A glutamine near the end of a helix stands out at this site, offering both hydrogen bonds and a surface to pack against. It belongs to the target, an SDR family NAD(P)-dependent oxidoreductase from Klebsiella, and the binder is a nanobody. All structures here are computer models, and all outcomes are predicted from them rather than measured.

Target sequence, possibly a single domain: MARVVVITGGGTGIGAACARLMRAAGDRVFITGRREAPLQAVANETGATALVGDAADGEVWRQRLLPAILDQTGGIDVLICNTGREGNIPRSEDG

Starting nanobody: QVQLVESGGGLVQVGGSLRLSCVVSGSVPSIYLLGWYRQAPGKRREMVADINSAGNTNYAGSVKGRFTISRDNAKKTSYLQMNNVKPEDTGVYYCRLIAAGSYWGQGTQVTVSS

Numbering runs sequentially along each chain. Every replacement is made in the binder, and each variant is built on and compared with the incumbent, the best design so far.

We begin with lysine in place of Ile31, leucine in place of Ala54 and leucine in place of Ile98. Ile31, in CDR1, packs against the target's Glu36, Gln40, Ala50 and Val52; Ala54, in CDR2, grazes its Ala43, Asn44 and Gly47; Ile98, in CDR3, rests on its Ala68 and Gln72. Should these be adopted, the target is predicted to be held far more weakly. No reliable pose emerges, and blame cannot be assigned.

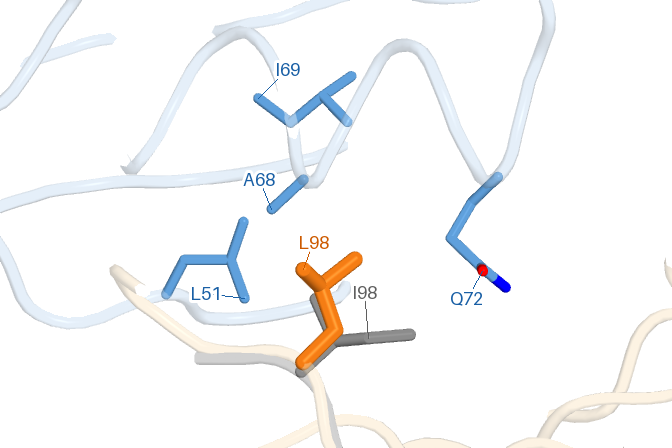
Leucine in place of Ile98, overlaid on the earlier pose near target Leu51, Ala68, Ile69 and Gln72, with the old side chain gray, the new orange and the target's residues blue. Only one of the repeated predictions is pictured each time, with dashes for its possible hydrogen bonds; a bond that most other predictions lack is treated as absent in the text.

Now consider serine in place of Leu33, a CDR1 residue lying against the target's Thr49 and Gln72. Once it is introduced, the nanobody becomes a much weaker predicted binder, with no trustworthy pose. Presumably nothing in this setting makes up for the lost packing.

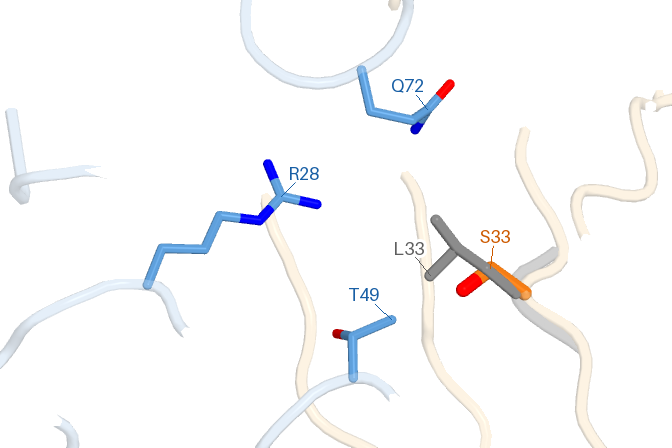
Serine in place of Leu33, overlaid near target Arg28, Thr49 and Gln72.

Take glutamine in place of Asn56, leucine in place of Ile98 and glutamate in place of Gly101. These positions meet the target at Gly47, at Ala68 and Gln72, and faintly at Arg64, respectively. With these changes, computed affinity falls steeply. The pose is uncertain; Leu98 recurs, but is not tested alone.

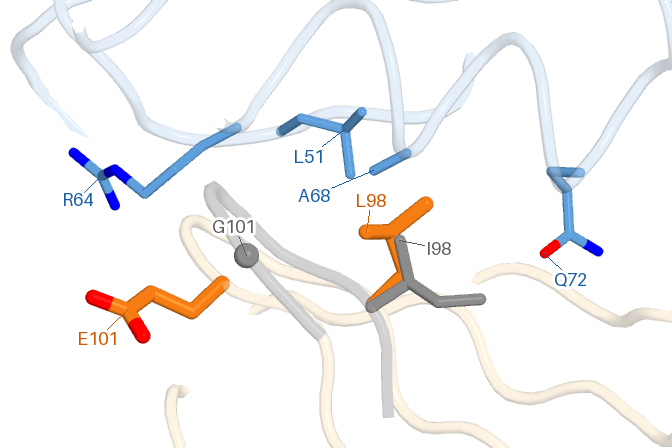
Leucine in place of Ile98 and glutamate in place of Gly101, near target Leu51, Arg64, Ala68 and Gln72.

Next come lysine in place of Ser30, arginine in place of Asn52 and aspartate in place of Asn56. Ser30 hydrogen-bonds to the target's Glu36, Asn52 to its Thr49 and the backbone of Gly47 and Ala48, and Asn56 leans on its Gly47. The predicted effect on binding is strongly unfavorable. No dependable pose results; arginine may be too long to reproduce asparagine's close bonds.

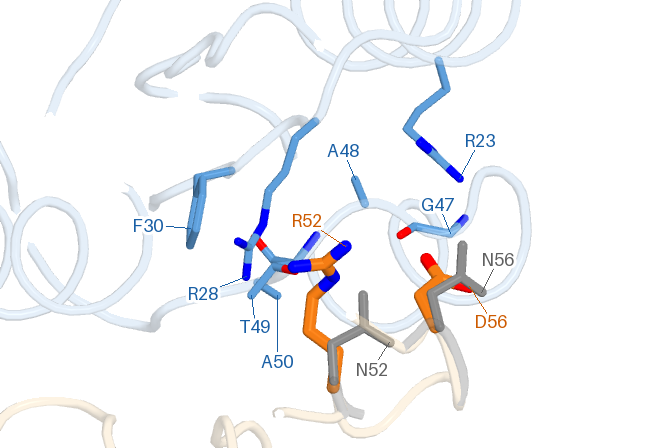
Arginine in place of Asn52 and aspartate in place of Asn56, overlaid near target Arg23, Arg28 and Gly47 to Ala50.

With lysine in place of Arg96, we alter a CDR3 residue that packs and forms a salt bridge with the target's Asp71. The variant is predicted to bind more strongly than the incumbent, and succeeds it. Lysine keeps the bridge without the packing. Less bulk may suit this spot, though the contacts alone do not explain the gain.

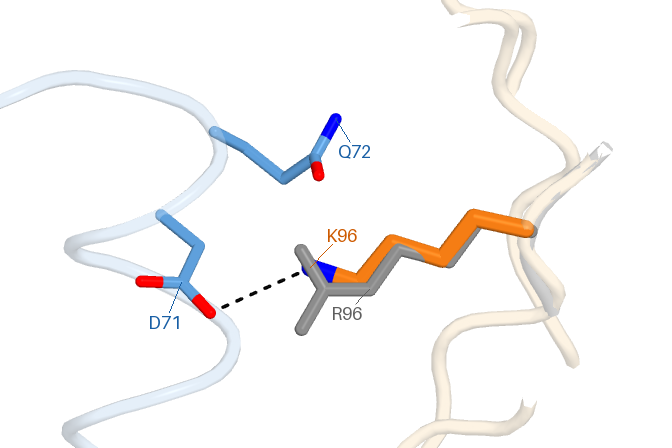
Lysine in place of Arg96, near target Asp71 and Gln72.

Leucine in place of Ala100 enlarges a CDR3 residue that just brushes the target's Val52, Arg64 and Leu65. Owing to this replacement, the modelled complex weakens greatly. The binder moves, Leu100 lands on the target's Leu21, and the binder's Tyr37 and Lys96 lose their bonds to target Asp71. The original niche probably lacks room for leucine.

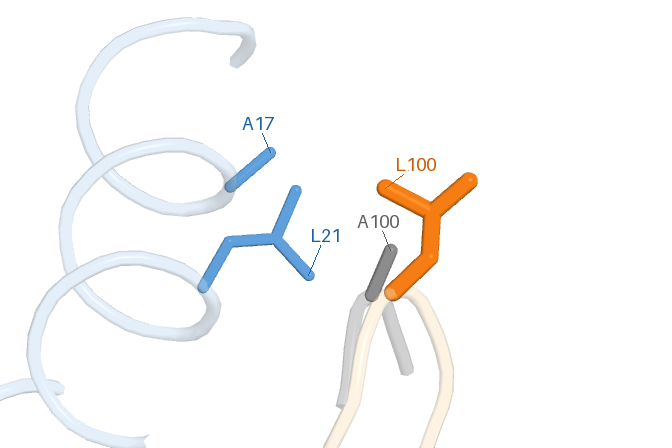
Leucine in place of Ala100, with the old binder overlaid on the new pose, near target Ala17 and Leu21.

Consider phenylalanine in place of Ser30, threonine in place of Asp50 and serine in place of Asn56. Ser30 bonds to the target's Glu36 and Asn56 touches its Gly47, while Asp50, in CDR2, forms a salt bridge with its Arg28 and a hydrogen bond with Gln72. Should these be adopted, the expected hold is far looser. The binder cannot be placed reliably, and the lost charge pair is one plausible cause.

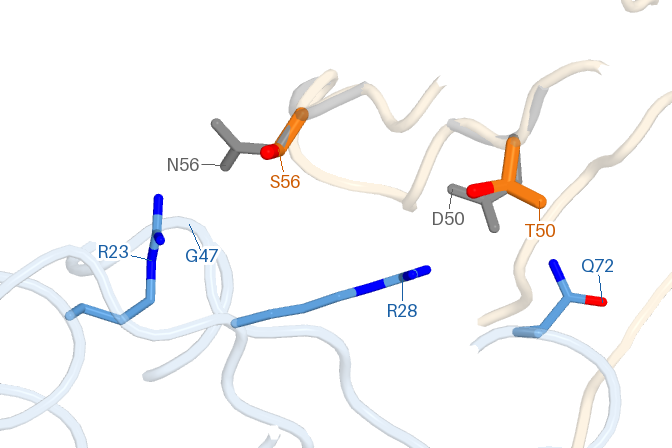
Threonine in place of Asp50 and serine in place of Asn56, overlaid near target Arg23, Arg28, Gly47 and Gln72.

Another variant has threonine in place of Ile31, aspartate in place of Asn58 and tyrosine in place of Gly101. Ile31 covers the target patch from Glu36 to Val52, Asn58 rests on target Arg28, and Gly101 skims target Arg64. Once these are introduced, the nanobody is a far weaker binder in the model. Asp58 gains a salt bridge to that Arg28, Tyr101 packs against that Arg64, and Ser30 bonds to target Gln40. However, Thr31 retains only the target's Gln40, and Ile98 leaves its Ala68. Lost packing may outweigh the additions.

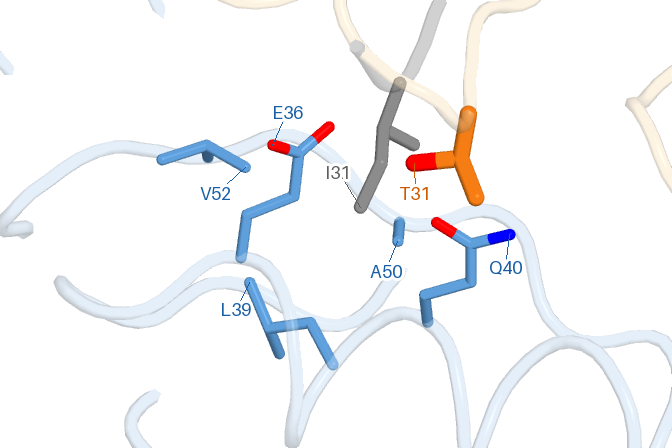
Threonine in place of Ile31, near target Glu36, Leu39, Gln40, Ala50 and Val52.

Now take alanine in place of Ser53, arginine in place of Asn56 and glutamate in place of Ala100. Ser53 grazes the target's Ala43, Asn56 lies on its Gly47, and Ala100 brushes its Val52, Arg64 and Leu65. Through these replacements, predicted affinity drops sharply. No credible pose appears; crowding at position 100 is one possibility.

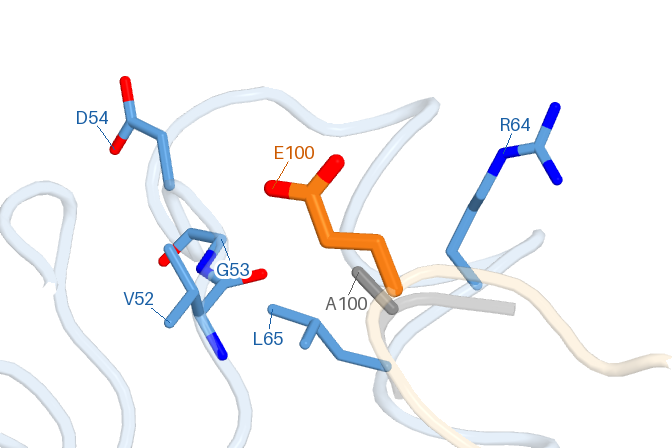
Glutamate in place of Ala100, overlaid near target Val52, Asp54, Arg64 and Leu65.

Phenylalanine in place of Ile98 changes only the side chain resting on the target's Ala68 and Gln72. For binding, the prediction is highly unfavorable, and the pose is unresolved. Both residues are hydrophobic, so shape probably matters against this helix.

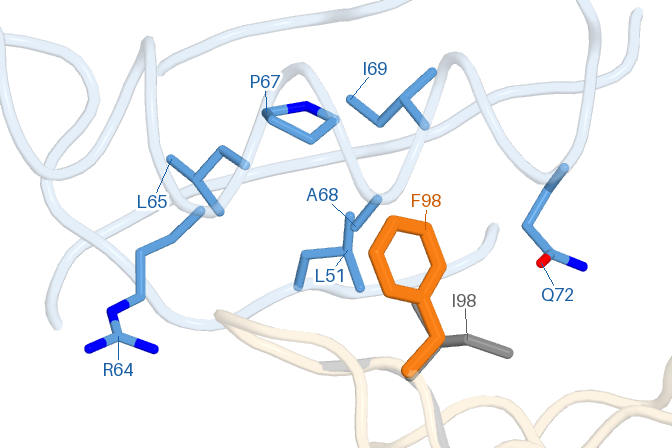
Phenylalanine in place of Ile98, overlaid near target Leu51, Leu65, Ala68, Ile69 and Gln72.

Histidine in place of Lys96, valine in place of Ile98 and leucine in place of Gly101 all fall in CDR3. The old residues respectively pair with the target's Asp71, pack against its Ala68 and Gln72, and skim its Arg64. This variant is computed to bind far less strongly than the incumbent. No firm pose is found; valine may fill too little of isoleucine's space.

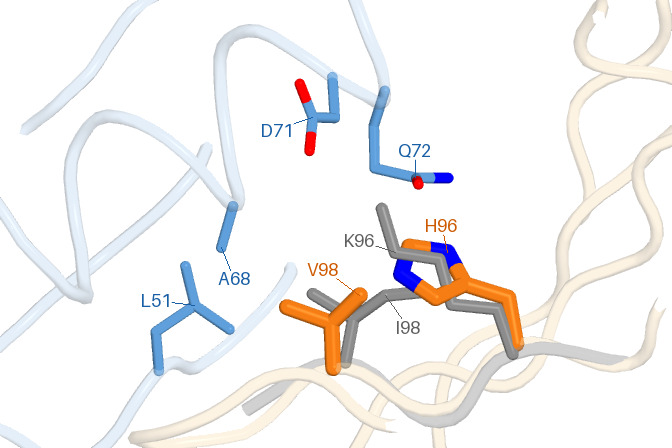
Valine in place of Ile98 and histidine in place of Lys96, overlaid near target Leu51, Ala68, Asp71 and Gln72.

Isoleucine in place of Asp50 alters the partner of the target's Arg28 and Gln72. Owing to it, the predicted complex weakens severely. The binder shifts and Ile50 finds no lasting contact; Tyr37 loses its bonds to target Asp71 and Gln72, and Ile98 leaves target Ala68. The aspartate seems to anchor the pose through polar bonds that a hydrocarbon cannot make.

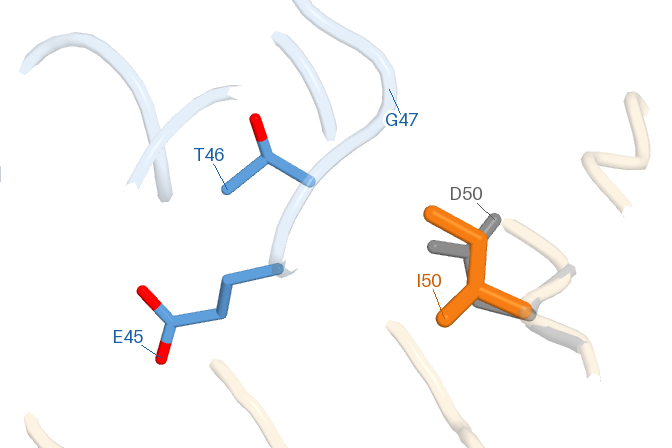
Isoleucine in place of Asp50, with the old binder overlaid on the new pose, near target Glu45, Thr46 and Gly47.

We turn to isoleucine in place of Leu33, serine in place of Asn52 and glutamate in place of Ala54. In the incumbent, Leu33 touches the target's Gln72, Asn52 bonds to its Gly47 and Thr49, and Ala54 grazes its Ala43, Asn44 and Gly47. Should these be adopted, a much weaker grip is predicted. The pose is undetermined; serine may fall short of asparagine's partners.

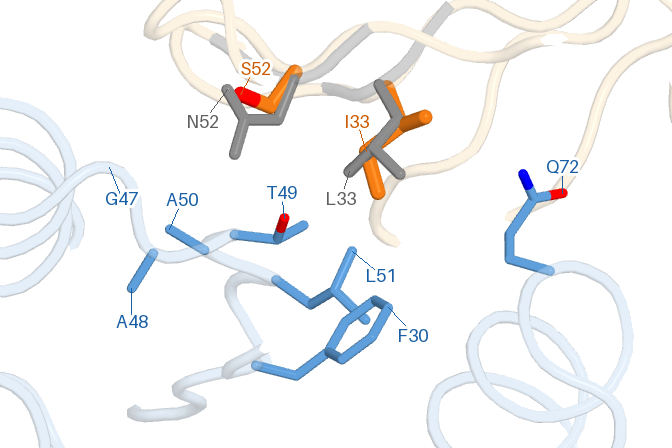
Isoleucine in place of Leu33 and serine in place of Asn52, overlaid near target Phe30, Gly47, Thr49 and Gln72.

Consider valine in place of Ile31, tyrosine in place of Ala54 and glutamate in place of Asn58. The old residues lie, in order, on the target's Glu36 patch, lightly beside its Asn44, and on its Arg28. Once these are introduced, the nanobody is expected to bind far more weakly. Without a reliable pose, the cause stays open.

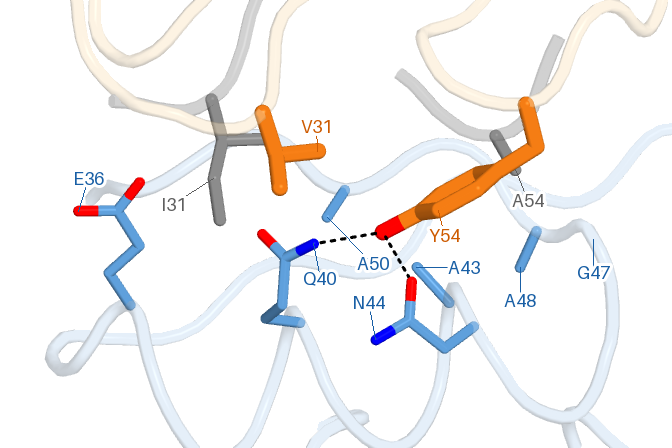
Valine in place of Ile31 and tyrosine in place of Ala54, near target Glu36, Gln40, Ala43 and Asn44.

Next are asparagine in place of Leu33, valine in place of Asn58 and leucine in place of Lys96, whose target partners are Gln72, Arg28 and Asp71 respectively. With these changes, modelled affinity falls a long way. No convincing pose forms; two greasy side chains facing charged residues may contribute.

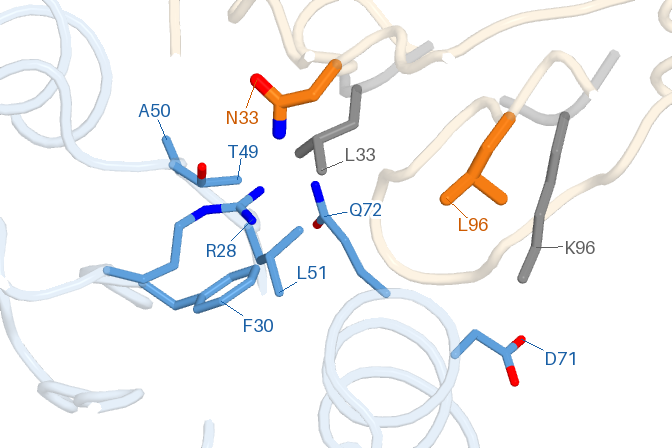
Asparagine in place of Leu33 and leucine in place of Lys96, near target Arg28, Thr49, Asp71 and Gln72.

Now take serine in place of Leu33, threonine in place of Ala54 and serine in place of Lys96. Leu33 rests on the target's Gln72, Ala54 grazes its Ala43, Asn44 and Gly47, and Lys96 pairs with its Asp71. The predicted effect is strongly favorable, and this variant becomes the incumbent.

Thr54 packs against the target's Gln40 and Asn44 and bonds to the latter's backbone, while both serines make only faint contact. The binder's Tyr37 trades its former hydrogen bonds for ones to target Arg28 and the Gln72 backbone. Asn52 gains a bond to the backbone of target Ala43, and Ile31 releases target Ala50. Smaller side chains may let the binder settle differently, but no single replacement can take the credit: serine at 33 fared badly alone.

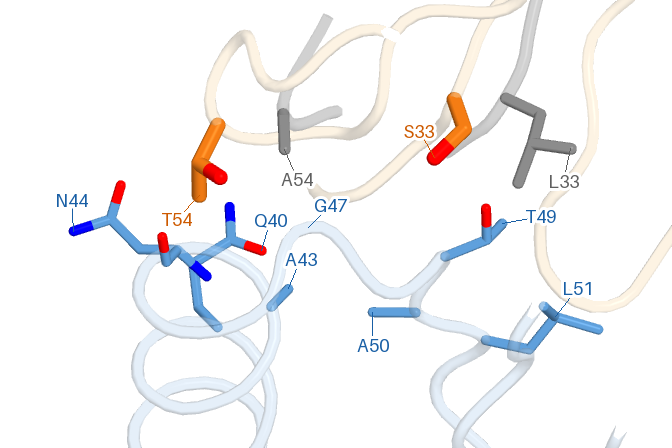
Threonine in place of Ala54 and serine in place of Leu33, near target Gln40, Ala43, Asn44, Thr49 and Ala50.

Consider valine in place of Ile31, arginine in place of Ser53 and glutamate in place of Gly101. Ile31 now covers the target's Glu36, Gln40 and Val52, Ser53 hydrogen-bonds to its Gln40, and Gly101 skims its Ala68. The variant is predicted to bind much less strongly than the incumbent. Val31 exchanges target Glu36 for Ala50, Arg53 finds no stable partner, and Glu101 makes only glancing contact. Asn52 loses its bonds to the target's Gly47 and Ala48 backbone. Disruption of CDR2 probably outweighs new bonds from the binder's Arg45 to target Asp71 and from Tyr37 and Ser96 to target Gln72.

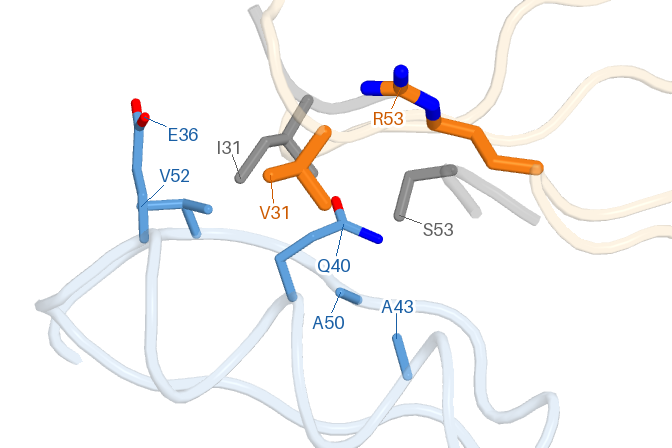
Valine in place of Ile31 and arginine in place of Ser53, near target Glu36, Gln40, Ala50 and Val52.

Arginine in place of Ile31 changes only the residue covering the target's Glu36, Gln40 and Val52. Owing to it, the computed complex weakens greatly, leaving no dependable pose. Despite the nearby glutamate, this patch appears to prefer compact hydrophobic packing to a long charged chain.

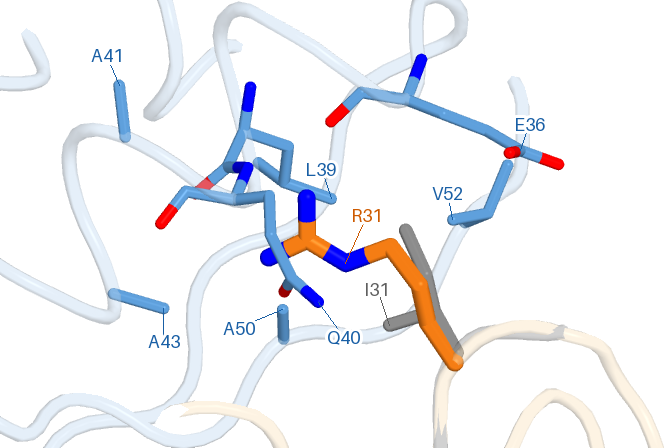
Arginine in place of Ile31, overlaid near target Glu36, Gln40, Ala50 and Val52.

The best design overall carries serine in place of Leu33, threonine in place of Ala54 and serine in place of Arg96. It is predicted to bind far better than the start, with a confidently modelled interface.

Its sequence: QVQLVESGGGLVQVGGSLRLSCVVSGSVPSIYSLGWYRQAPGKRREMVADINSTGNTNYAGSVKGRFTISRDNAKKTSYLQMNNVKPEDTGVYYCSLIAAGSYWGQGTQVTVSS

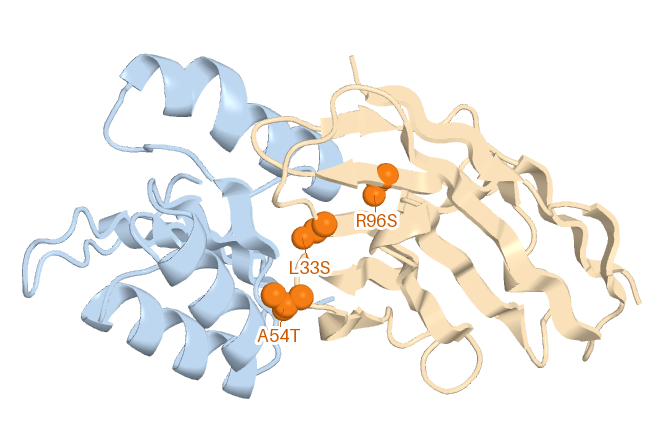
The whole final complex, target pale blue and binder pale orange, with side chains that differ from the start as orange spheres.

What, then, does this target want? The predictions favor isoleucine at two binder positions: 31, against the target's Glu36, Gln40 and Val52, and 98, against its Phe30, Leu51, Ala68, Ile69 and Gln72. They favor an acid at 50 to meet target Arg28, and short polar side chains at 52 to 54 to bond with target Gln40 and the backbone from Ala43 to Ala48. The binder's Tyr37, Ser102 and Trp104, never varied, engage the target around Asp71 and Gln72, while Ser30 bonds to its Glu36.

Serines at 33 and 96 are favored as a set with Thr54, so a salt bridge from 96 appears dispensable. The predictions argue against arginine at 31, a hydrophobic residue at 50, an aromatic ring at 98 and added bulk at 100.